Researcher: The target is nucleoside diphosphate kinase regulator, possibly just one domain of it, and the binder is a nanobody.

Target: MATLPSIIINRLDAERLERLIDRVAATDRQVAEQLEDELERAEVVEPHEVPADIVSMNSRVEFTDLTRQQTLMRTLVYPHALPGQQDGLSVLAPLGAALLGLKVGSLIEWRLPDGSLHEVRIEALHYQPESAGDLHR

Starting nanobody: QVQLAESGGGLVQPGGSLRLSCSASGGTSGIYYMGWYRQAPGKQRELVASINFPLRDSTNYADSVKGRFTISRDNVEKRVYLEMNNLKPEDTAVYYCNAYAGYDEYWGQGTQVTVSS

In silico complex, binder last:
Amino acid sequence: MATLPSIIINRLDAERLERLIDRVAATDRQVAEQLEDELERAEVVEPHEVPADIVSMNSRVEFTDLTRQQTLMRTLVYPHALPGQQDGLSVLAPLGAALLGLKVGSLIEWRLPDGSLHEVRIEALHYQPESAGDLHR
Amino acid sequence: QVQLAESGGGLVQPGGSLRLSCSASGGTSGIYYMGWYRQAPGKQRELVASINFPLRDSTNYADSVKGRFTISRDNVEKRVYLEMNNLKPEDTAVYYCNAYAGYDEYWGQGTQVTVSS
């Protein structure tokens, strides 16, 4: 019997994401549904309870696109912070939504805008607000 | 692959107006963000204005341009505009269109705006 792996999201971000979904649902149902599905399978915890190897909002994530054989570094951000964040990846991007709440070492499949299907592996977190003591980010 | 093309730059006197346009082509269905940045000689590239496409009314502006510049979009043609009014010499810069699609960031070639008497 297969179960989907749980994801972990801190309570502040769960509340923020619910409000974001309401704004997205008015304009892009597909993106809103992706985010809703992520939240429905999430274990919601207090910020200090987030394990250090979980991708959280504002984490600096190293991941490898195994199909391109390319390793990238991106900071997972809310939409308002994207313009000011070097190497930002919006949570509204399909890959950004897919990375949220996953453990380092996880493999995911996702479809690029050109239609091709790629595998991505999470390699490391170079910053995570919760483990750095930035519990309100 | 997304390609961005800017137009509308030029020379204008202080107090004048310009309208910049940026069209996107290629794999445009995955674009979730477009914006305008500018870079003056000897300065860092800075945000001017942006739109998050999945969000209604999600415009953002640099403080230095609020009330003078307006960003708008045409979702049918995948195009954004920057209406620039009451232009000042400090607005002189190369203006770049920017877009995000997937996990990639795209830039146009830039268009020169010069505000001078």

Where is the site?

Modeller: It spans helices, strands and loops, including the target's L20 to D28, P79 to L95, and W110. Numbering runs sequentially along each chain. All structures and binding outcomes here are computed predictions, not assay results.

Researcher: The first trial is D104E, in the binder's CDR3. Is it better, worse or a tie?

Modeller: Better, by prediction. Both acids form a salt bridge with the target's R68. Glutamate's extra reach may ease the pairing, though the contacts show no difference. E104 enters the running best.

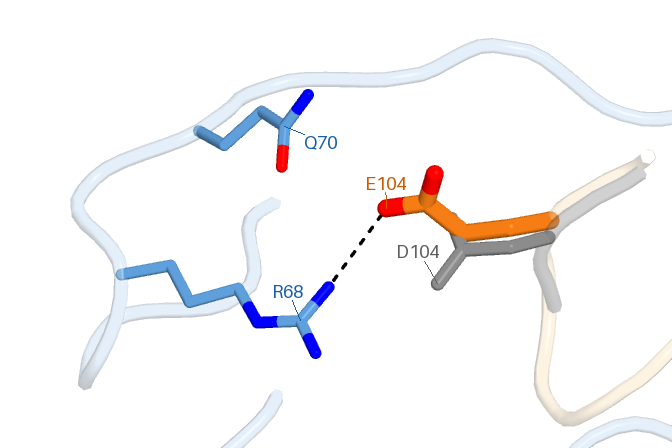
D104E near the target's R68 and Q70, with the old side chain gray, the new one orange and target residues blue. Only one of the repeated predictions is pictured each time, with dashes for its possible hydrogen bonds; some don't hold up in repeat predictions, and the text doesn't count them.

Researcher: Suppose someone swaps in Y103S next door. Is that an upgrade?

Modeller: No, a large predicted downgrade. Tyrosine lies against the target's F63, L72, L95 and W110 and hydrogen-bonds to D65 and R68. With serine, the binder cannot be placed reliably. A small polar group probably covers this greasy patch poorly.

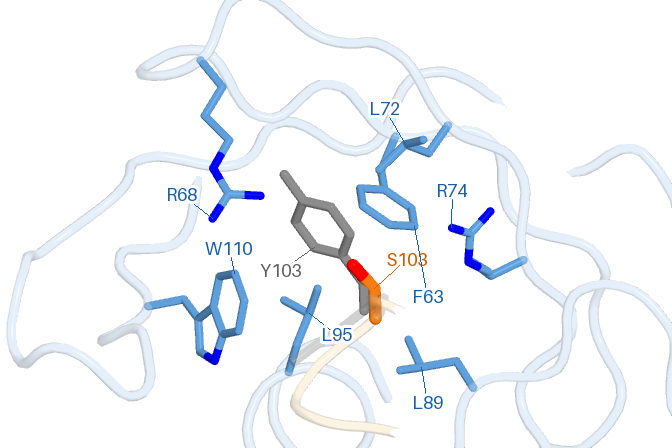
Y103S, overlaid on the earlier pose, near the target's F63, L72, L95 and W110.

Researcher: Characterise the outcome of E105R, also in CDR3.

Modeller: Improved predicted binding. Glutamate has no lasting target contact, whereas arginine hydrogen-bonds to the backbone of the target's Q86. Its length and hydrogen-bond donors plausibly suit that loop. R105 is carried forward.

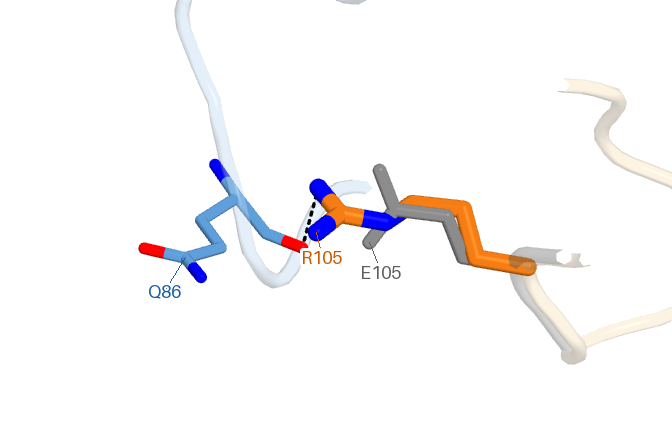
E105R beside the target's Q86.

Researcher: Does N52F, in CDR2, favour or disfavour binding?

Modeller: It is predicted to disfavour it strongly. Asparagine touches the target's P79 and hydrogen-bonds to its backbone. Phenylalanine cannot make that bond, and no dependable pose emerges. The ring may fit poorly among its present neighbours.

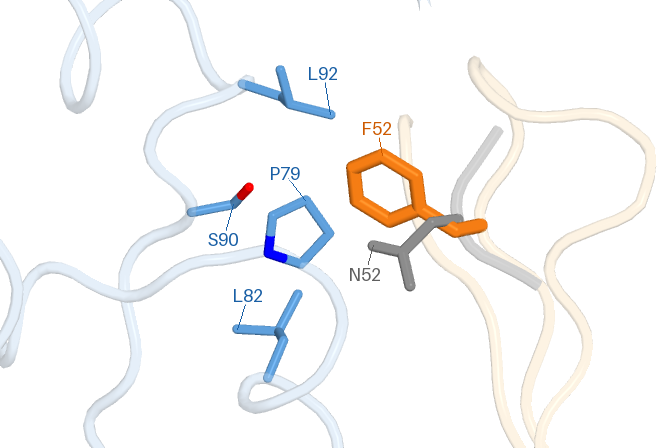
N52F with the target's P79, L82, S90 and L92.

Researcher: Does S58Y, in the same loop, leave binding better or worse than the running best?

Modeller: Far worse, as modelled. Serine has no stable contact to lose, yet tyrosine leaves the binder's placement uncertain. The contacts don't explain it.

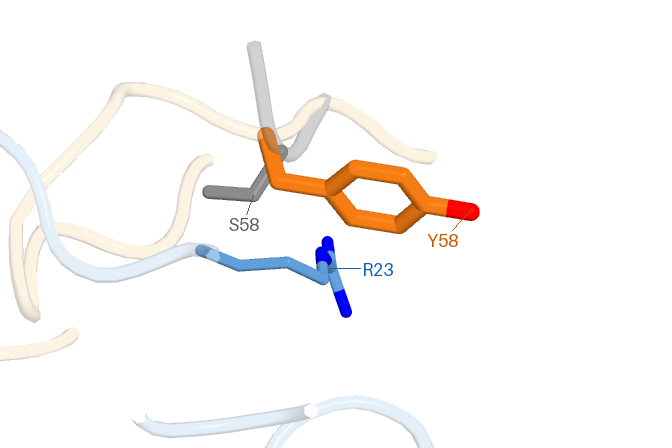
S58Y, overlaid on the earlier pose, near the target's R23.

Researcher: Take Y32F in CDR1, L55W and R56G in CDR2, and G102A in CDR3 together. Better, worse or a tie?

Modeller: Far worse in prediction, with no trustworthy pose. Beforehand, Y32 rests on the target's L82, S90 and A93, and L55 nestles among L20, R23, V24, P79 and L92. R56 meets the target's R23 and A25, while G102 grazes W110. Tryptophan might overfill leucine's space, but no replacement can be blamed individually.

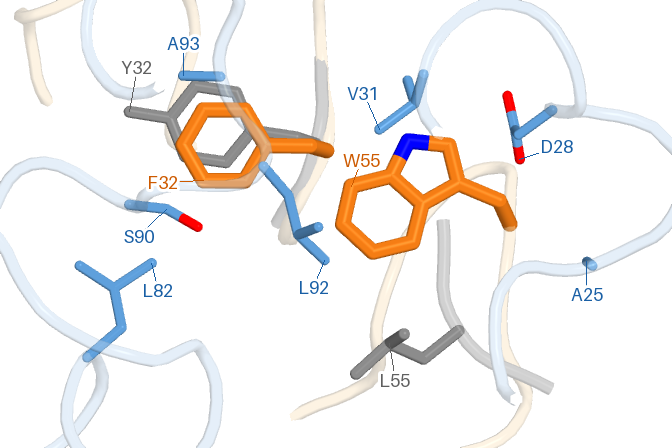
L55W and Y32F, overlaid on the earlier pose, near the target's A25, L82, S90 and L92.

Researcher: Would combining S29G in CDR1 with L55R, G102S and R105T be an upgrade?

Modeller: No, a steep predicted downgrade, again without a settled pose. S29 and G102 only brush the target. L55R would put charge into a largely hydrophobic pocket, and R105T removes the arginine that reaches the target's Q86. Either could hurt, but their effects aren't separated.

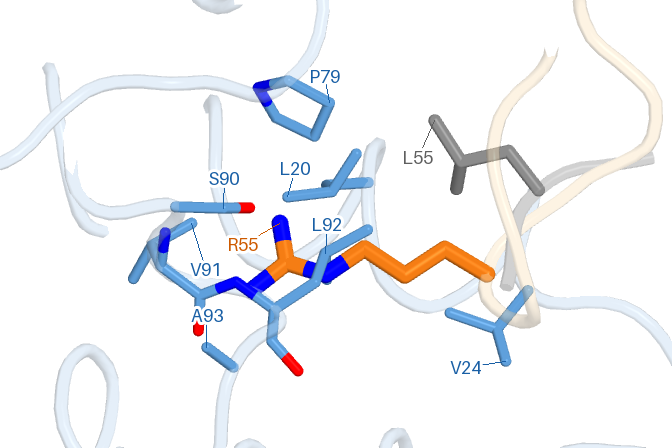
L55R, overlaid on the earlier pose, near the target's L20, V24, P79 and L92.

Researcher: How would you characterise Y100V, in CDR3?

Modeller: Improved binding is predicted. Tyrosine touches the target's L82, while valine makes no persistent contact. However, the binder's Y37 now leans on the target's P83, and R105 gains hydrogen bonds to the backbone of L82 and Q85. Removing bulk may let that stretch settle closer. V100 stays.

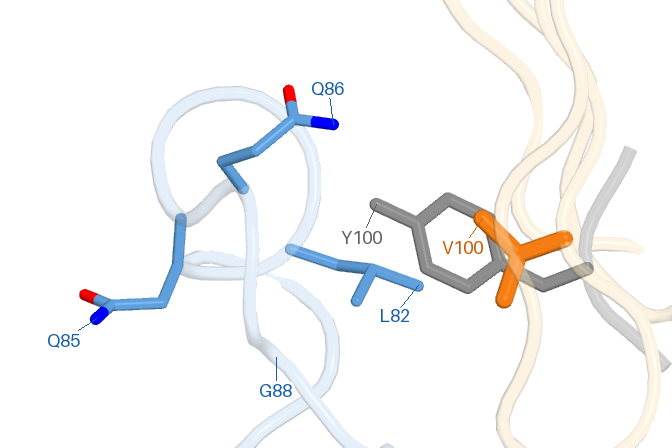
Y100V with the target's L82, Q85, Q86 and G88.

Researcher: Comment on S58Y in this new running best.

Modeller: It heavily disfavours predicted binding. Unlike serine, tyrosine reaches the target's R23 and P79, and the binder's S50 gains contact with P83. But the binder's P54 trades its backbone bond with the target's A25 for one with T27, and R56 loses touch with A25. CDR2 may be shifting unfavourably.

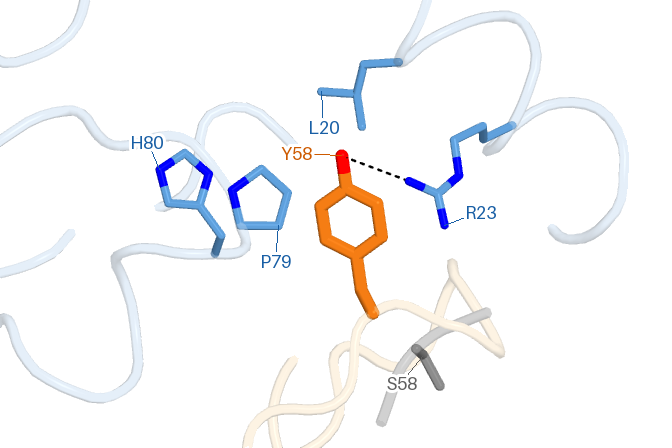
S58Y with the target's L20, R23, P79 and H80.

Researcher: Tell me whether N52F, R56E, S58Y and Y103V together bind better or worse than the running best.

Modeller: Better, the predictions say, and all are kept. F52 gives up asparagine's hydrogen bond but spreads across the target's P79, L82, S90 and L92. Y58 lies against P79 and hydrogen-bonds to the backbone of H80. E56 loses arginine's bonds to the target's D22 and V24 but keeps the backbone link to R23.

V103 sheds tyrosine's bonds to the target's D65 and R68, yet retains contact with L72 and W110 and the backbone bond to R74. Being hydrophobic may help it where serine falls short. N52F and S58Y each fare badly alone in earlier designs, so context seems to matter, and no single replacement earns the credit.

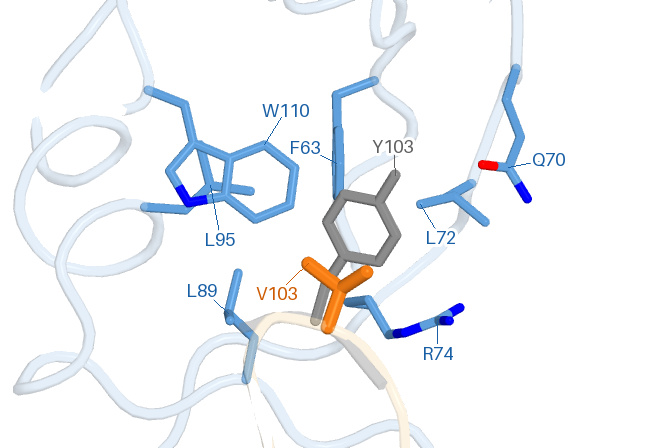
Y103V with the target's F63, L72, R74 and W110.

Researcher: Tag Y33L, in CDR1, as better, worse or a tie.

Modeller: Much worse, by computation. Tyrosine sits against the target's L82 and P83, and leucine yields no convincing pose. Flat aromatic rings stack well on proline, which a branched side chain may not reproduce.

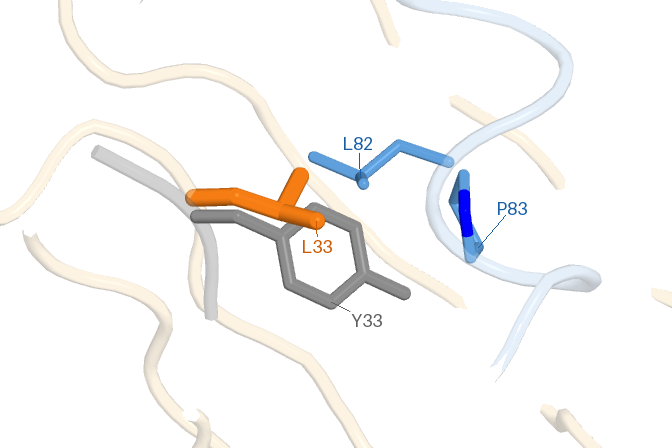
Y33L beside the target's L82 and P83.

Researcher: Suppose Y58V goes into CDR2. An upgrade?

Modeller: No, more of a wash in prediction. Valine gives up the contacts with the target's P79 and H80 and merely skims R23, suggesting those contacts add little. The running best keeps Y58.

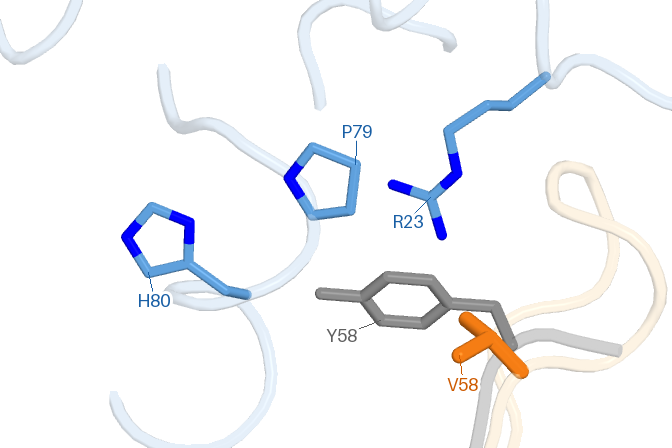
Y58V with the target's R23, P79 and H80.

Researcher: Characterise L55A, in CDR2.

Modeller: Severely impaired predicted binding, with the pose left uncertain. Leucine fills the space among the target's L20, R23, V24, P79 and L92, and alanine's methyl group is probably too small to do so. This time the loss belongs to position 55 alone.

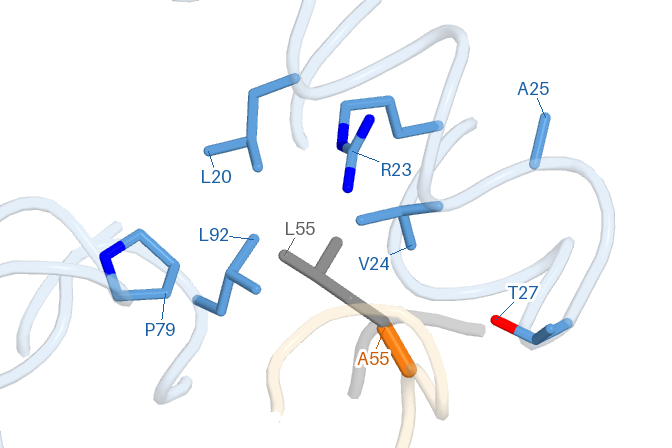
L55A among the target's L20, R23, V24, P79 and L92.

Researcher: Does reverting CDR3 with E104D favour or disfavour binding?

Modeller: Neither, as modelled. The salt bridge is now with the target's R74, and both acids make it. Length appears to matter little in this setting. E104 remains.

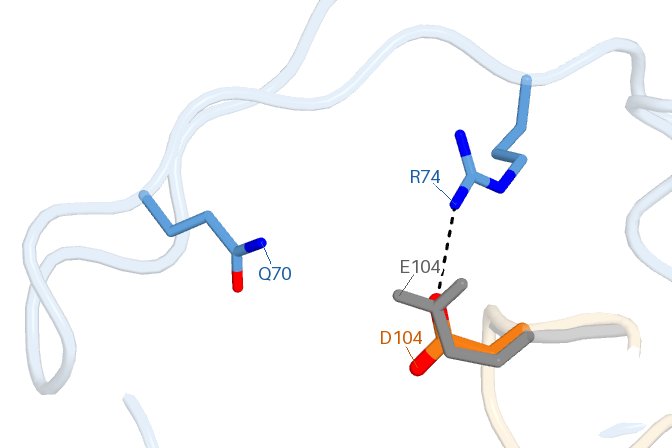
E104D near the target's Q70 and R74.

Researcher: Does R105H, in CDR3, leave binding better or worse?

Modeller: Worse, in prediction. Histidine still touches the target's Q86, but bonds to the backbone of Q86 and G88 instead of L82 and Q85. The binder's framework Y37 also leaves the target's P83 for the backbone of G84. Arginine's longer reach may hold this region in a better arrangement, so it stays.

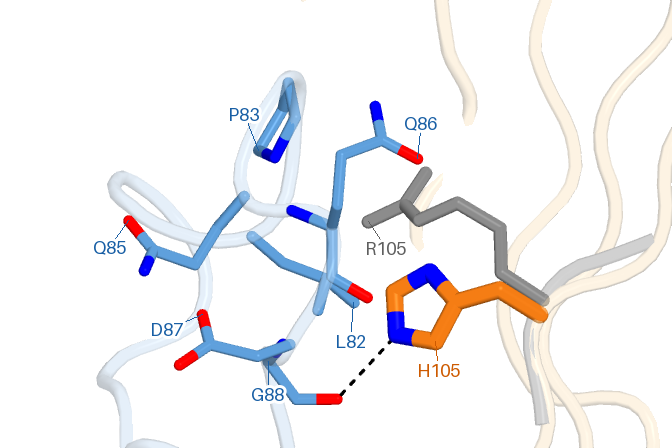
R105H with the target's L82, P83, Q85, Q86 and G88.

Researcher: Which design is best overall?

Modeller: The one carrying N52F, R56E, S58Y, Y100V, Y103V, D104E and E105R. It is predicted to bind far better than the start, with a confidently modelled interface.

Final nanobody: QVQLAESGGGLVQPGGSLRLSCSASGGTSGIYYMGWYRQAPGKQRELVASIFFPLEDYTNYADSVKGRFTISRDNVEKRVYLEMNNLKPEDTAVYYCNAVAGVERYWGQGTQVTVSS

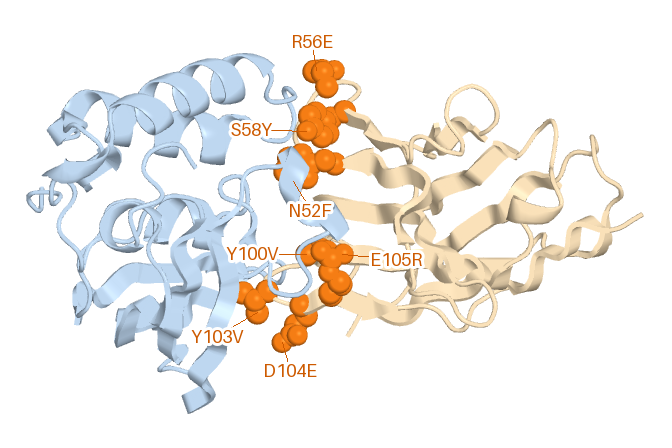
The final complex, with the target pale blue, the binder pale orange and side chains that differ from the start as orange spheres.

Researcher: What does this target want from a binder?

Modeller: The predictions favour leucine at binder position 55, filling the pocket by the target's L20, V24 and L92, and tyrosine at 33 against L82 and P83. Binder residues Y32, Y37, L47 and F52 complete the cover from P79 to A93. In CDR3, they favour valine over tyrosine at 100, a hydrophobic side chain at 103 facing L72 and W110, an acid at 104 beside a target arginine, and arginine at 105 to bond with the target's backbone.

They argue against alanine at 55, leucine at 33, serine at 103 and histidine at 105. Aromatics at 52 and 58 are favoured only as part of the combination with E56 and V103, and even there valine serves about as well at 58.